A nanobody against bacterial holo-[acyl-carrier-protein] synthase

The site on bacterial holo-[acyl-carrier-protein] synthase poses a problem of mixed chemistry. A short loop and nearby helices present phenylalanines, alanines and prolines among charged side chains, so a binder has to cover nonpolar surface without burying charges that have no partner. All structures and binding changes described here are computed, not measured.

The target sequence is: MRIIGLGIDLADIARVERVFAKYPRFAERCFTPHEREYAFRFAKPERRLAARFAGKEAVMKSMGTGWRRIRWQDVEITGGGKPTVRVYGTAKRRAEMLGVTGFEVTITHTDKDALVFAIALGEH

The starting nanobody is: QLQLVESGGGLVQAGGSLRLSCTASGSHYGMGWFRQGPGKEREFVAYINSDSSSTYYADSVKGRFTISRDNAKNTLYLQMNSLKSEDTAVYYCAAAPSPDDELNVWGKGTRVTVSS

Backbone model:
Amino acid sequence: MRIIGLGIDLADIARVERVFAKYPRFAERCFTPHEREYAFRFAKPERRLAARFAGKEAVMKSMGTGWRRIRWQDVEITGGGKPTVRVYGTAKRRAEMLGVTGFEVTITHTDKDALVFAIALGEH
Amino acid sequence: QLQLVESGGGLVQAGGSLRLSCTASGSHYGMGWFRQGPGKEREFVAYINSDSSSTYYADSVKGRFTISRDNAKNTLYLQMNSLKSEDTAVYYCAAAPSPDDELNVWGKGTRVTVSS
Repeated sequence: MRIIGLGIDLADIARVERVFAKYPRFAERCFTPHEREYAFRFAKPERRLAARFAGKEAVMKSMGTGWRRIRWQDVEITGGGKPTVRVYGTAKRRAEMLGVTGFEVTITHTDKDALVFAIALGEH
Repeated sequence: QLQLVESGGGLVQAGGSLRLSCTASGSHYGMGWFRQGPGKEREFVAYINSDSSSTYYADSVKGRFTISRDNAKNTLYLQMNSLKSEDTAVYYCAAAPSPDDELNVWGKGTRVTVSS
């Protein structure tokens, strides 16, 4: 097992909520149906959405790229306690090119911010 | 403690409308409507935050359904217009008893049947 890349991202929870409330089509493009449905199981879904947004950024950064080359919905972050990462399409192609076989992510937050750290991992 | 009671379900023809109500008894934070169709998993329908400043809808109902609340009556509403047979489900109201919880308190549901 080897580290191929690292990524970190910080998202302002209130700003994420305002942007997605103002631009609901953007929220639909950023989050998979599963991610949206998970978040809306909580009293404050903006917290979960901000973590997913930061998580997608962190994963893309761990592969040395960003949202302009990788579609938001091609990185899916699932689970509550220990989140898991699934990659599809543009993200999967980038992962394969780099030899990435998995990711580890961890999430923390305050009342104001969500912080996500991502590690892209390969074999050997 | 927090209890939720749904009402307003029934049989309606496709293209018709229904309004569902959910009355809460107790403190609650964030509320939503969910539904479970025959042989399907429960799915999200609509969400409204505690001060009604933010709403969110599943893609399948956007433009047809409207969530609202009346805090003086502790009542959540779902106005369902242009109903389709795919909207046939048991509809559940859900809420959180504290601001950091999941929506883990559920009503018993109200059945909506849309006939073609």

Numbering runs sequentially along each chain, not by an antibody scheme. Initially, binder F44, Y47 and Y56 gather around target F40, while binder A96 and D101 to L103 meet target R41 to A43. Binder D59, K62 and D100 form salt bridges with target R36, E28 and R47, respectively.

In the D101Y variant, predicted target binding is diminished. Binder D101 makes a main-chain hydrogen bond with target A43, and with tyrosine the complex cannot be placed reliably. Tyrosine has the same backbone groups, so this contact alone does not explain the loss.

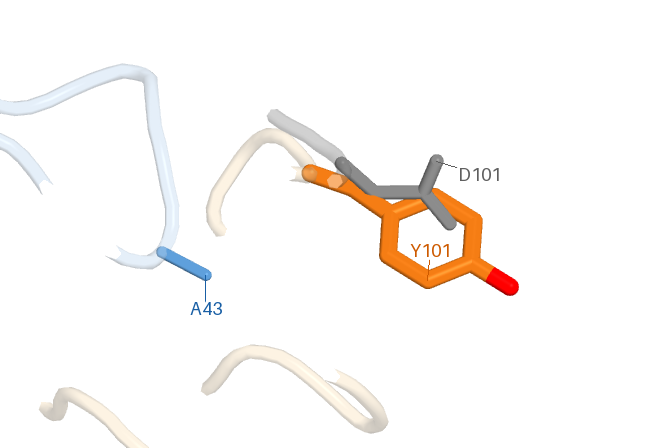
Binder D101Y beside target A43, with the old side chain gray, the new one orange and the target blue. Only one of the repeated predictions is pictured each time, with dashes for its possible hydrogen bonds; a bond that most other predictions lack is treated as absent in the text.

When Y56M + D101F + E102W is applied, binding should weaken. The original residues touch target F40, A43 and F42, respectively, and the variant has no dependable binding orientation. No single replacement can take the blame.

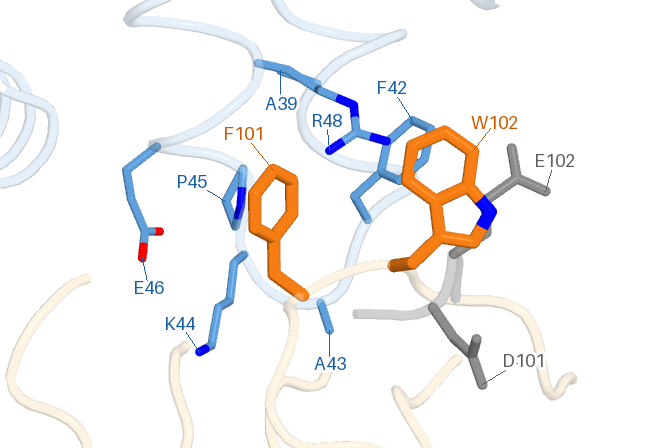
Binder E102W and D101F laid onto the earlier pose, near target F42, A43 and K44.

The E102N replacement reduces predicted affinity. Binder E102 lies against target F42, whereas the shorter, neutral asparagine leaves the docking uncertain. Either reach or charge could matter here.

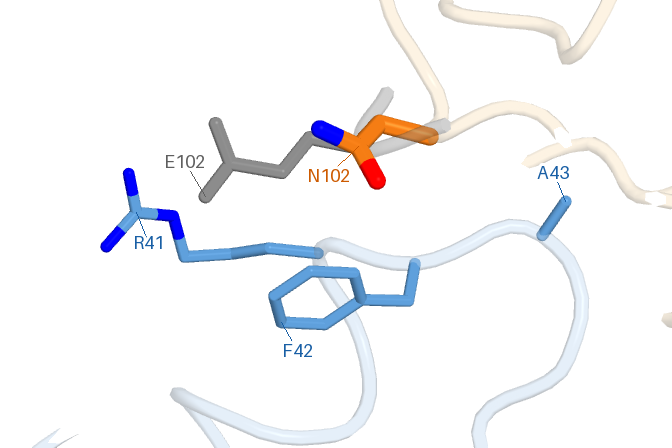
Binder E102N with target R41, F42 and A43.

With E102D, modelled binding is diminished. Aspartate keeps the charge but loses a methylene, and no clear arrangement replaces the packing on target F42. Negative charge alone is apparently not enough.

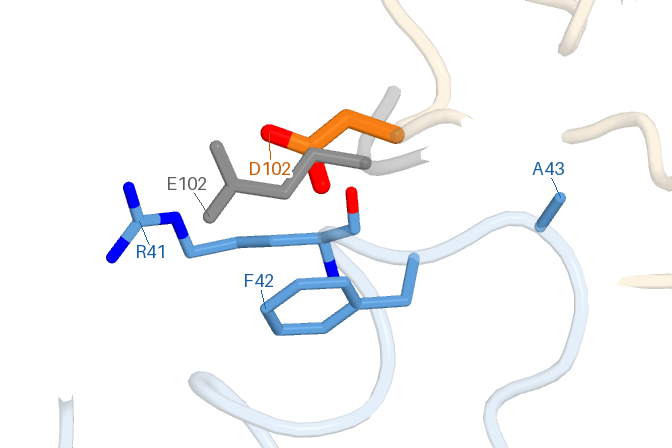
Binder E102D with target R41, F42 and A43.

When Y56T + D100E + E102W is applied, the interaction is expected to weaken. These changes affect packing on target F40 and F42 and the salt bridge to target R47 all at once. The resulting complex is too uncertain to say which matters.

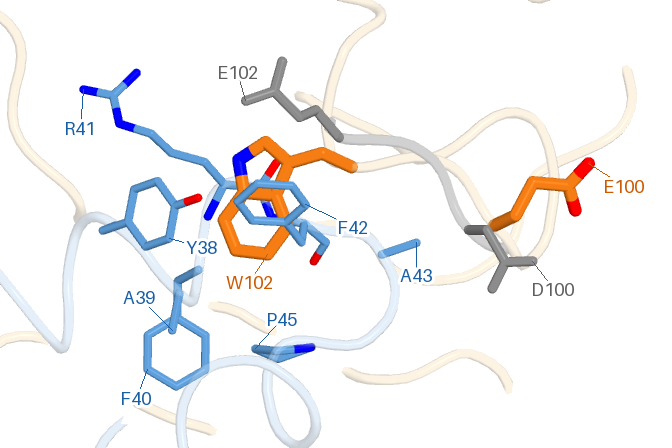
Binder E102W and D100E laid onto the earlier pose, near target F40, R41 and F42.

The S50W + E102R + L103F combination lowers computed affinity. Binder S50 has no consistent target contact, E102 rests on target F42, and L103 lies along target R41 to A43. Added bulk may be the trouble, but there is no trustworthy pose in which to check.

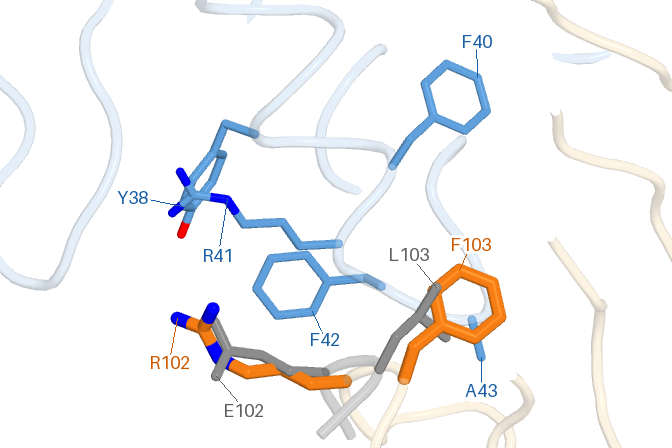
Binder L103F and E102R near target R41, F42 and A43.

In the Y47E variant, predicted binding drops. The tyrosine covers target F40 and P45 and hydrogen bonds to the backbone of target A43. The glutamate variant finds no settled position, plausibly because a carboxylate is costly to bury against this nonpolar patch.

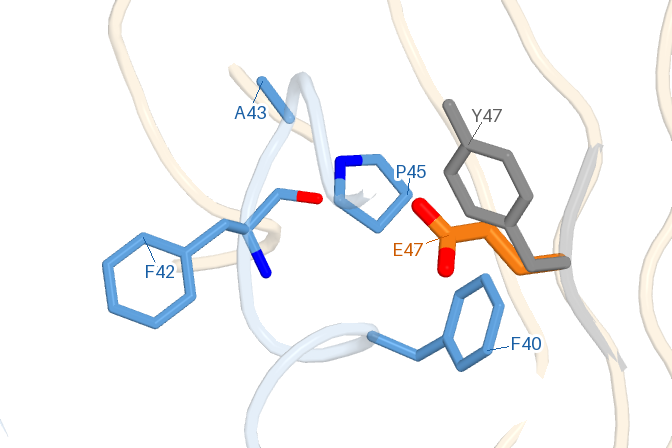
Binder Y47E laid onto the earlier pose, with target F40, A43 and P45.

When S54T is applied, binding should strengthen. Serine grazes target E17 and A21, and threonine grazes only E17, so the direct contacts explain little. Nearby, however, binder Y56 gains packing on target F20 and a hydrogen bond to target R36, and binder E43 no longer sits near the like charge of target E37. The branched side chain may subtly adjust how the nanobody sits. This becomes the best design so far, and S54T is carried forward.

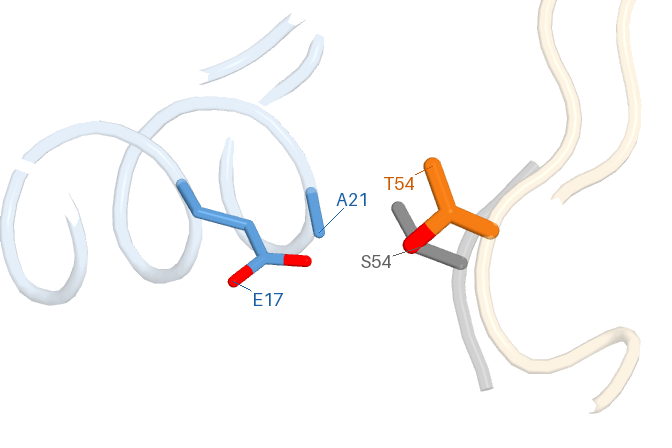
Binder S54T with target E17 and A21.

On that background, Y56V greatly reduces predicted affinity. The tyrosine spans target F20, R36 and F40 and hydrogen bonds to R36, whereas valine yields no reliable complex. It is probably too short to bridge those residues, and it has no hydroxyl.

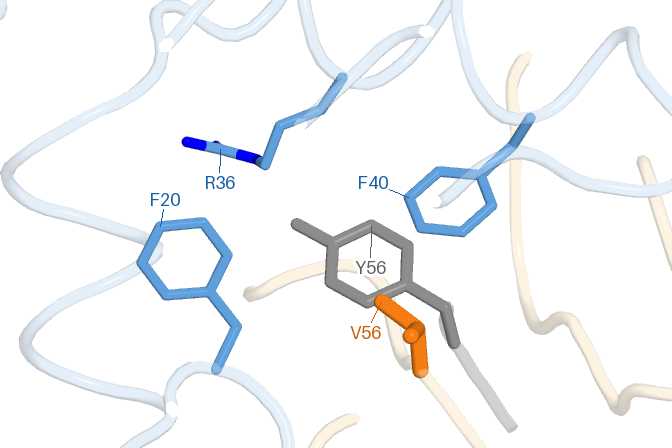
Binder Y56V with target F20, R36 and F40.

With Y47F + N49D + L103N, modelled binding is sharply diminished. The variant removes the hydroxyl that bonds to target A43, puts an acid near target E17, and makes the side chain against target R41 and F42 polar. Any of these could hurt, and the new contacts cannot be assigned.

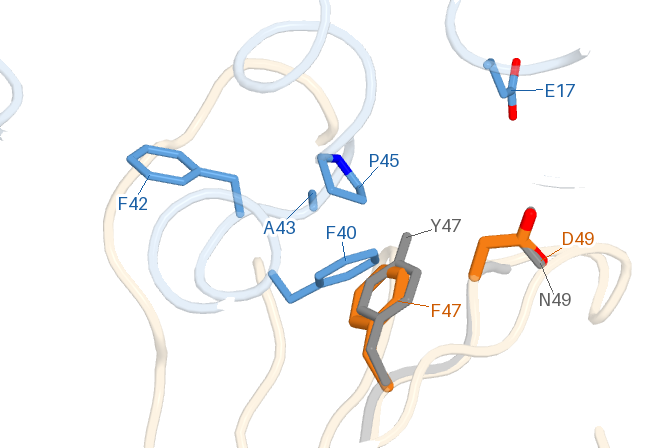
Binder Y47F and N49D laid onto the earlier pose, near target E17, F40 and A43.

When D101Y is applied again, now alongside S54T, binding should weaken greatly. The pose with its backbone bond to target A43 again gives way to an uncertain one. Two losses suggest that aspartate suits this stretch of the binder better than a bulky ring does.

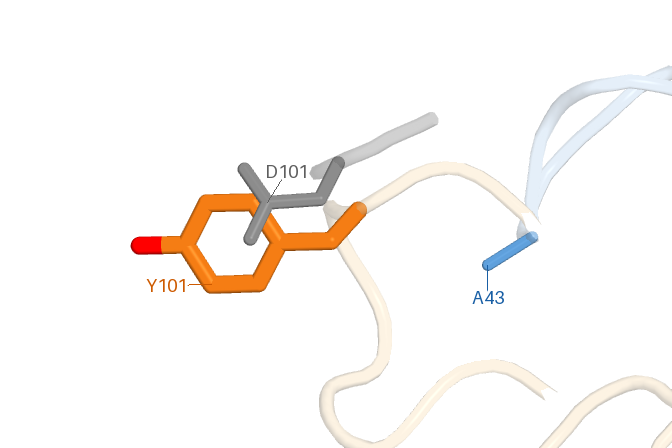
Binder D101Y beside target A43.

The A96F replacement strongly reduces computed affinity. This alanine lies against target A43 in the starting model, and the variant cannot be docked with confidence. There is probably no room for a phenyl ring so near the target loop.

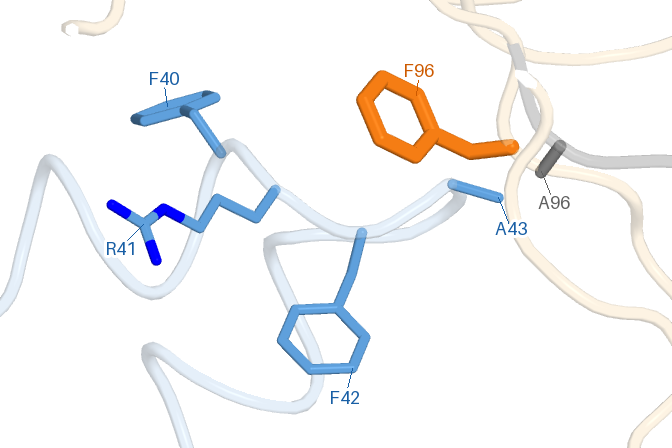
Binder A96F laid onto the earlier pose, with target F40 to A43.

In the E102R variant, predicted binding is about preserved. Glutamate touches target R41 and F42, arginine keeps only F42, and binder D59 loses its salt bridge to target R36. Given the asparagine and aspartate results, length may matter more than charge, although those variants lacked S54T. The replacement is not kept.

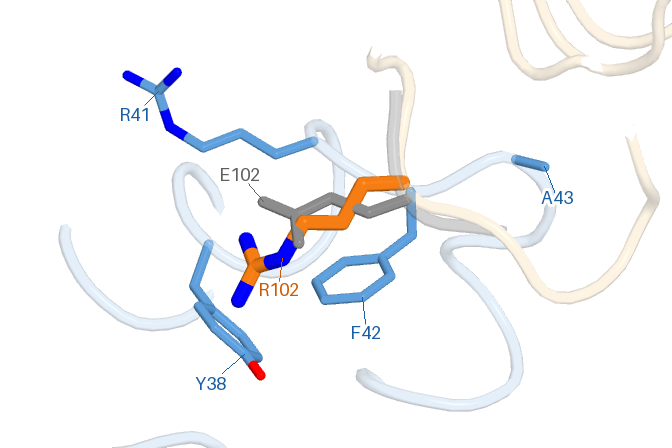
Binder E102R with target Y38, R41 and F42.

When Y47L + P99S + L103F is applied, binding should strengthen. Binder L47 still covers target F40 and P45 without the tyrosine's hydrogen bond, S99 touches target K44 as proline did, and F103 keeps the backbone bond to target R41 while adding contact with A43. Elsewhere, binder Y29 reaches target A43, N49 hydrogen bonds to target E46, and D51 forms a salt bridge with target K44, while Y56 lets go of target F20 and R36. The new polar pairs may contribute, but the credit cannot be divided. All three replacements enter the best design so far.

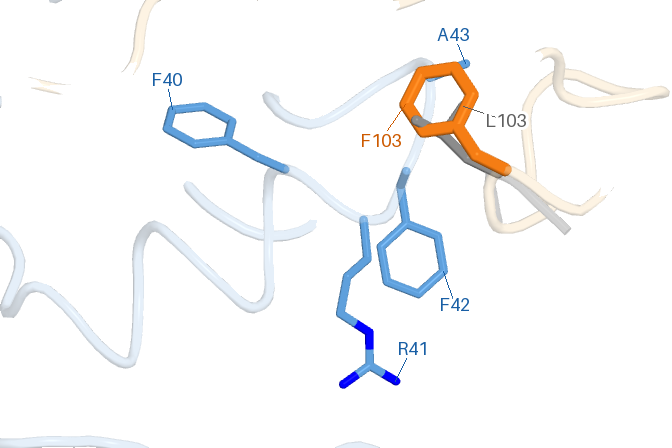
Binder L103F with target F40 to A43.

The F103L reversion enhances predicted affinity. Leucine makes the same contacts with target R41 to A43. Around it, binder L47 gains target A43, Y56 regains target F20 and D101 meets target F42, although the Y29 contact and the D100 salt bridge to target R47 go. The smaller side chain may let its neighbours settle closer, which suggests that the preceding gain came from Y47L, P99S or both. Leucine is kept.

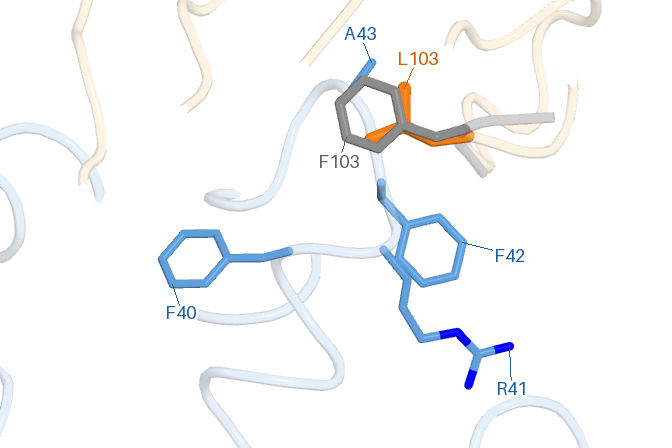
Binder F103L with target F40 to A43.

With L47H, computed binding is greatly diminished. Leucine rests on target A43 and P45, while histidine keeps P45 and hydrogen bonds to the backbone of target F42. Binder A96 gains contact with target A43, but binder N49, D51 and S52 lose their links to target E46, K44 and E17, respectively. The polar ring seems to buy its bond at the expense of the neighbouring network.

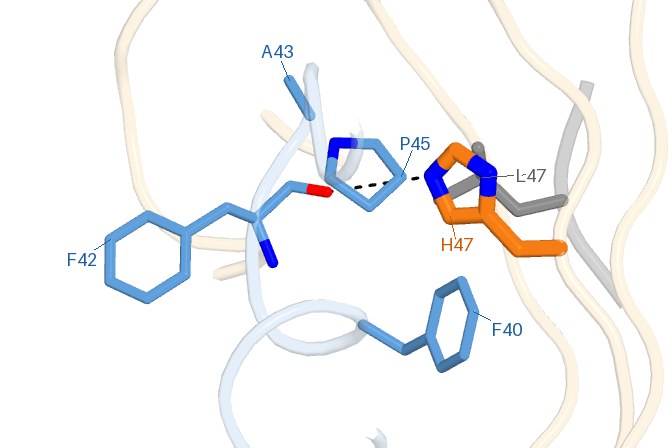
Binder L47H with target F42, A43 and P45.

When G30S is applied, binding should weaken markedly. Glycine only brushes target A43, whereas serine presses against it and bonds to its backbone, and binder A96, D100 and E102 also gain contacts. Yet binder L47 loses target A43, and N49 loses its hydrogen bonds to target E17 and E46. Even a small side chain here may displace more valuable interactions.

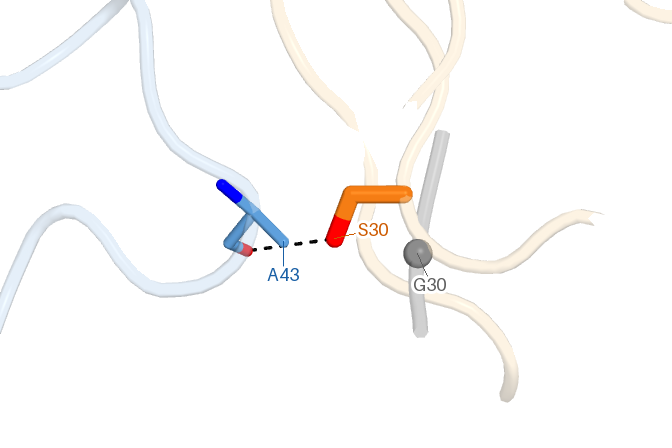
Binder G30S beside target A43.

The best design overall carries Y47L + S54T + P99S. It is predicted to bind far better than the start, with moderate confidence in the modelled interface. Its sequence is: QLQLVESGGGLVQAGGSLRLSCTASGSHYGMGWFRQGPGKEREFVALINSDSSTTYYADSVKGRFTISRDNAKNTLYLQMNSLKSEDTAVYYCAAAPSSDDELNVWGKGTRVTVSS

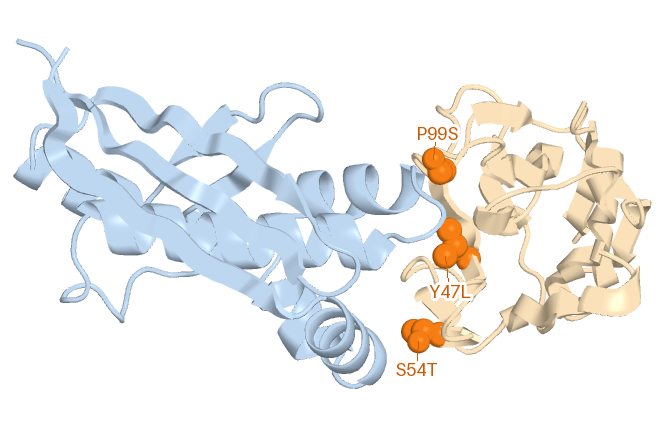
The final complex, with the target pale blue, the binder pale orange and the side chains at Y47L, S54T and P99S as orange spheres.

The predictions favor a binder that fits closely around target F40 to P45. Binder 47 suits a hydrophobic side chain such as leucine against target A43 and P45, and 56 a tyrosine spanning target F20 and F40. Binder D101 and L103 hold the backbone of target A43 and R41, with leucine preferred to phenylalanine at 103, while 102 appears to need a long side chain against target F42. Threonine is favored at binder 54, beside a polar network linking binder N49, D51 and S52 to target E17, K44 and E46. The things to avoid are aromatic bulk at binder 96 or 101, shorter side chains at 56 or 102, glutamate or histidine at 47, and serine in place of G30. A new local hydrogen bond does not appear to repay the disruption of that polar network.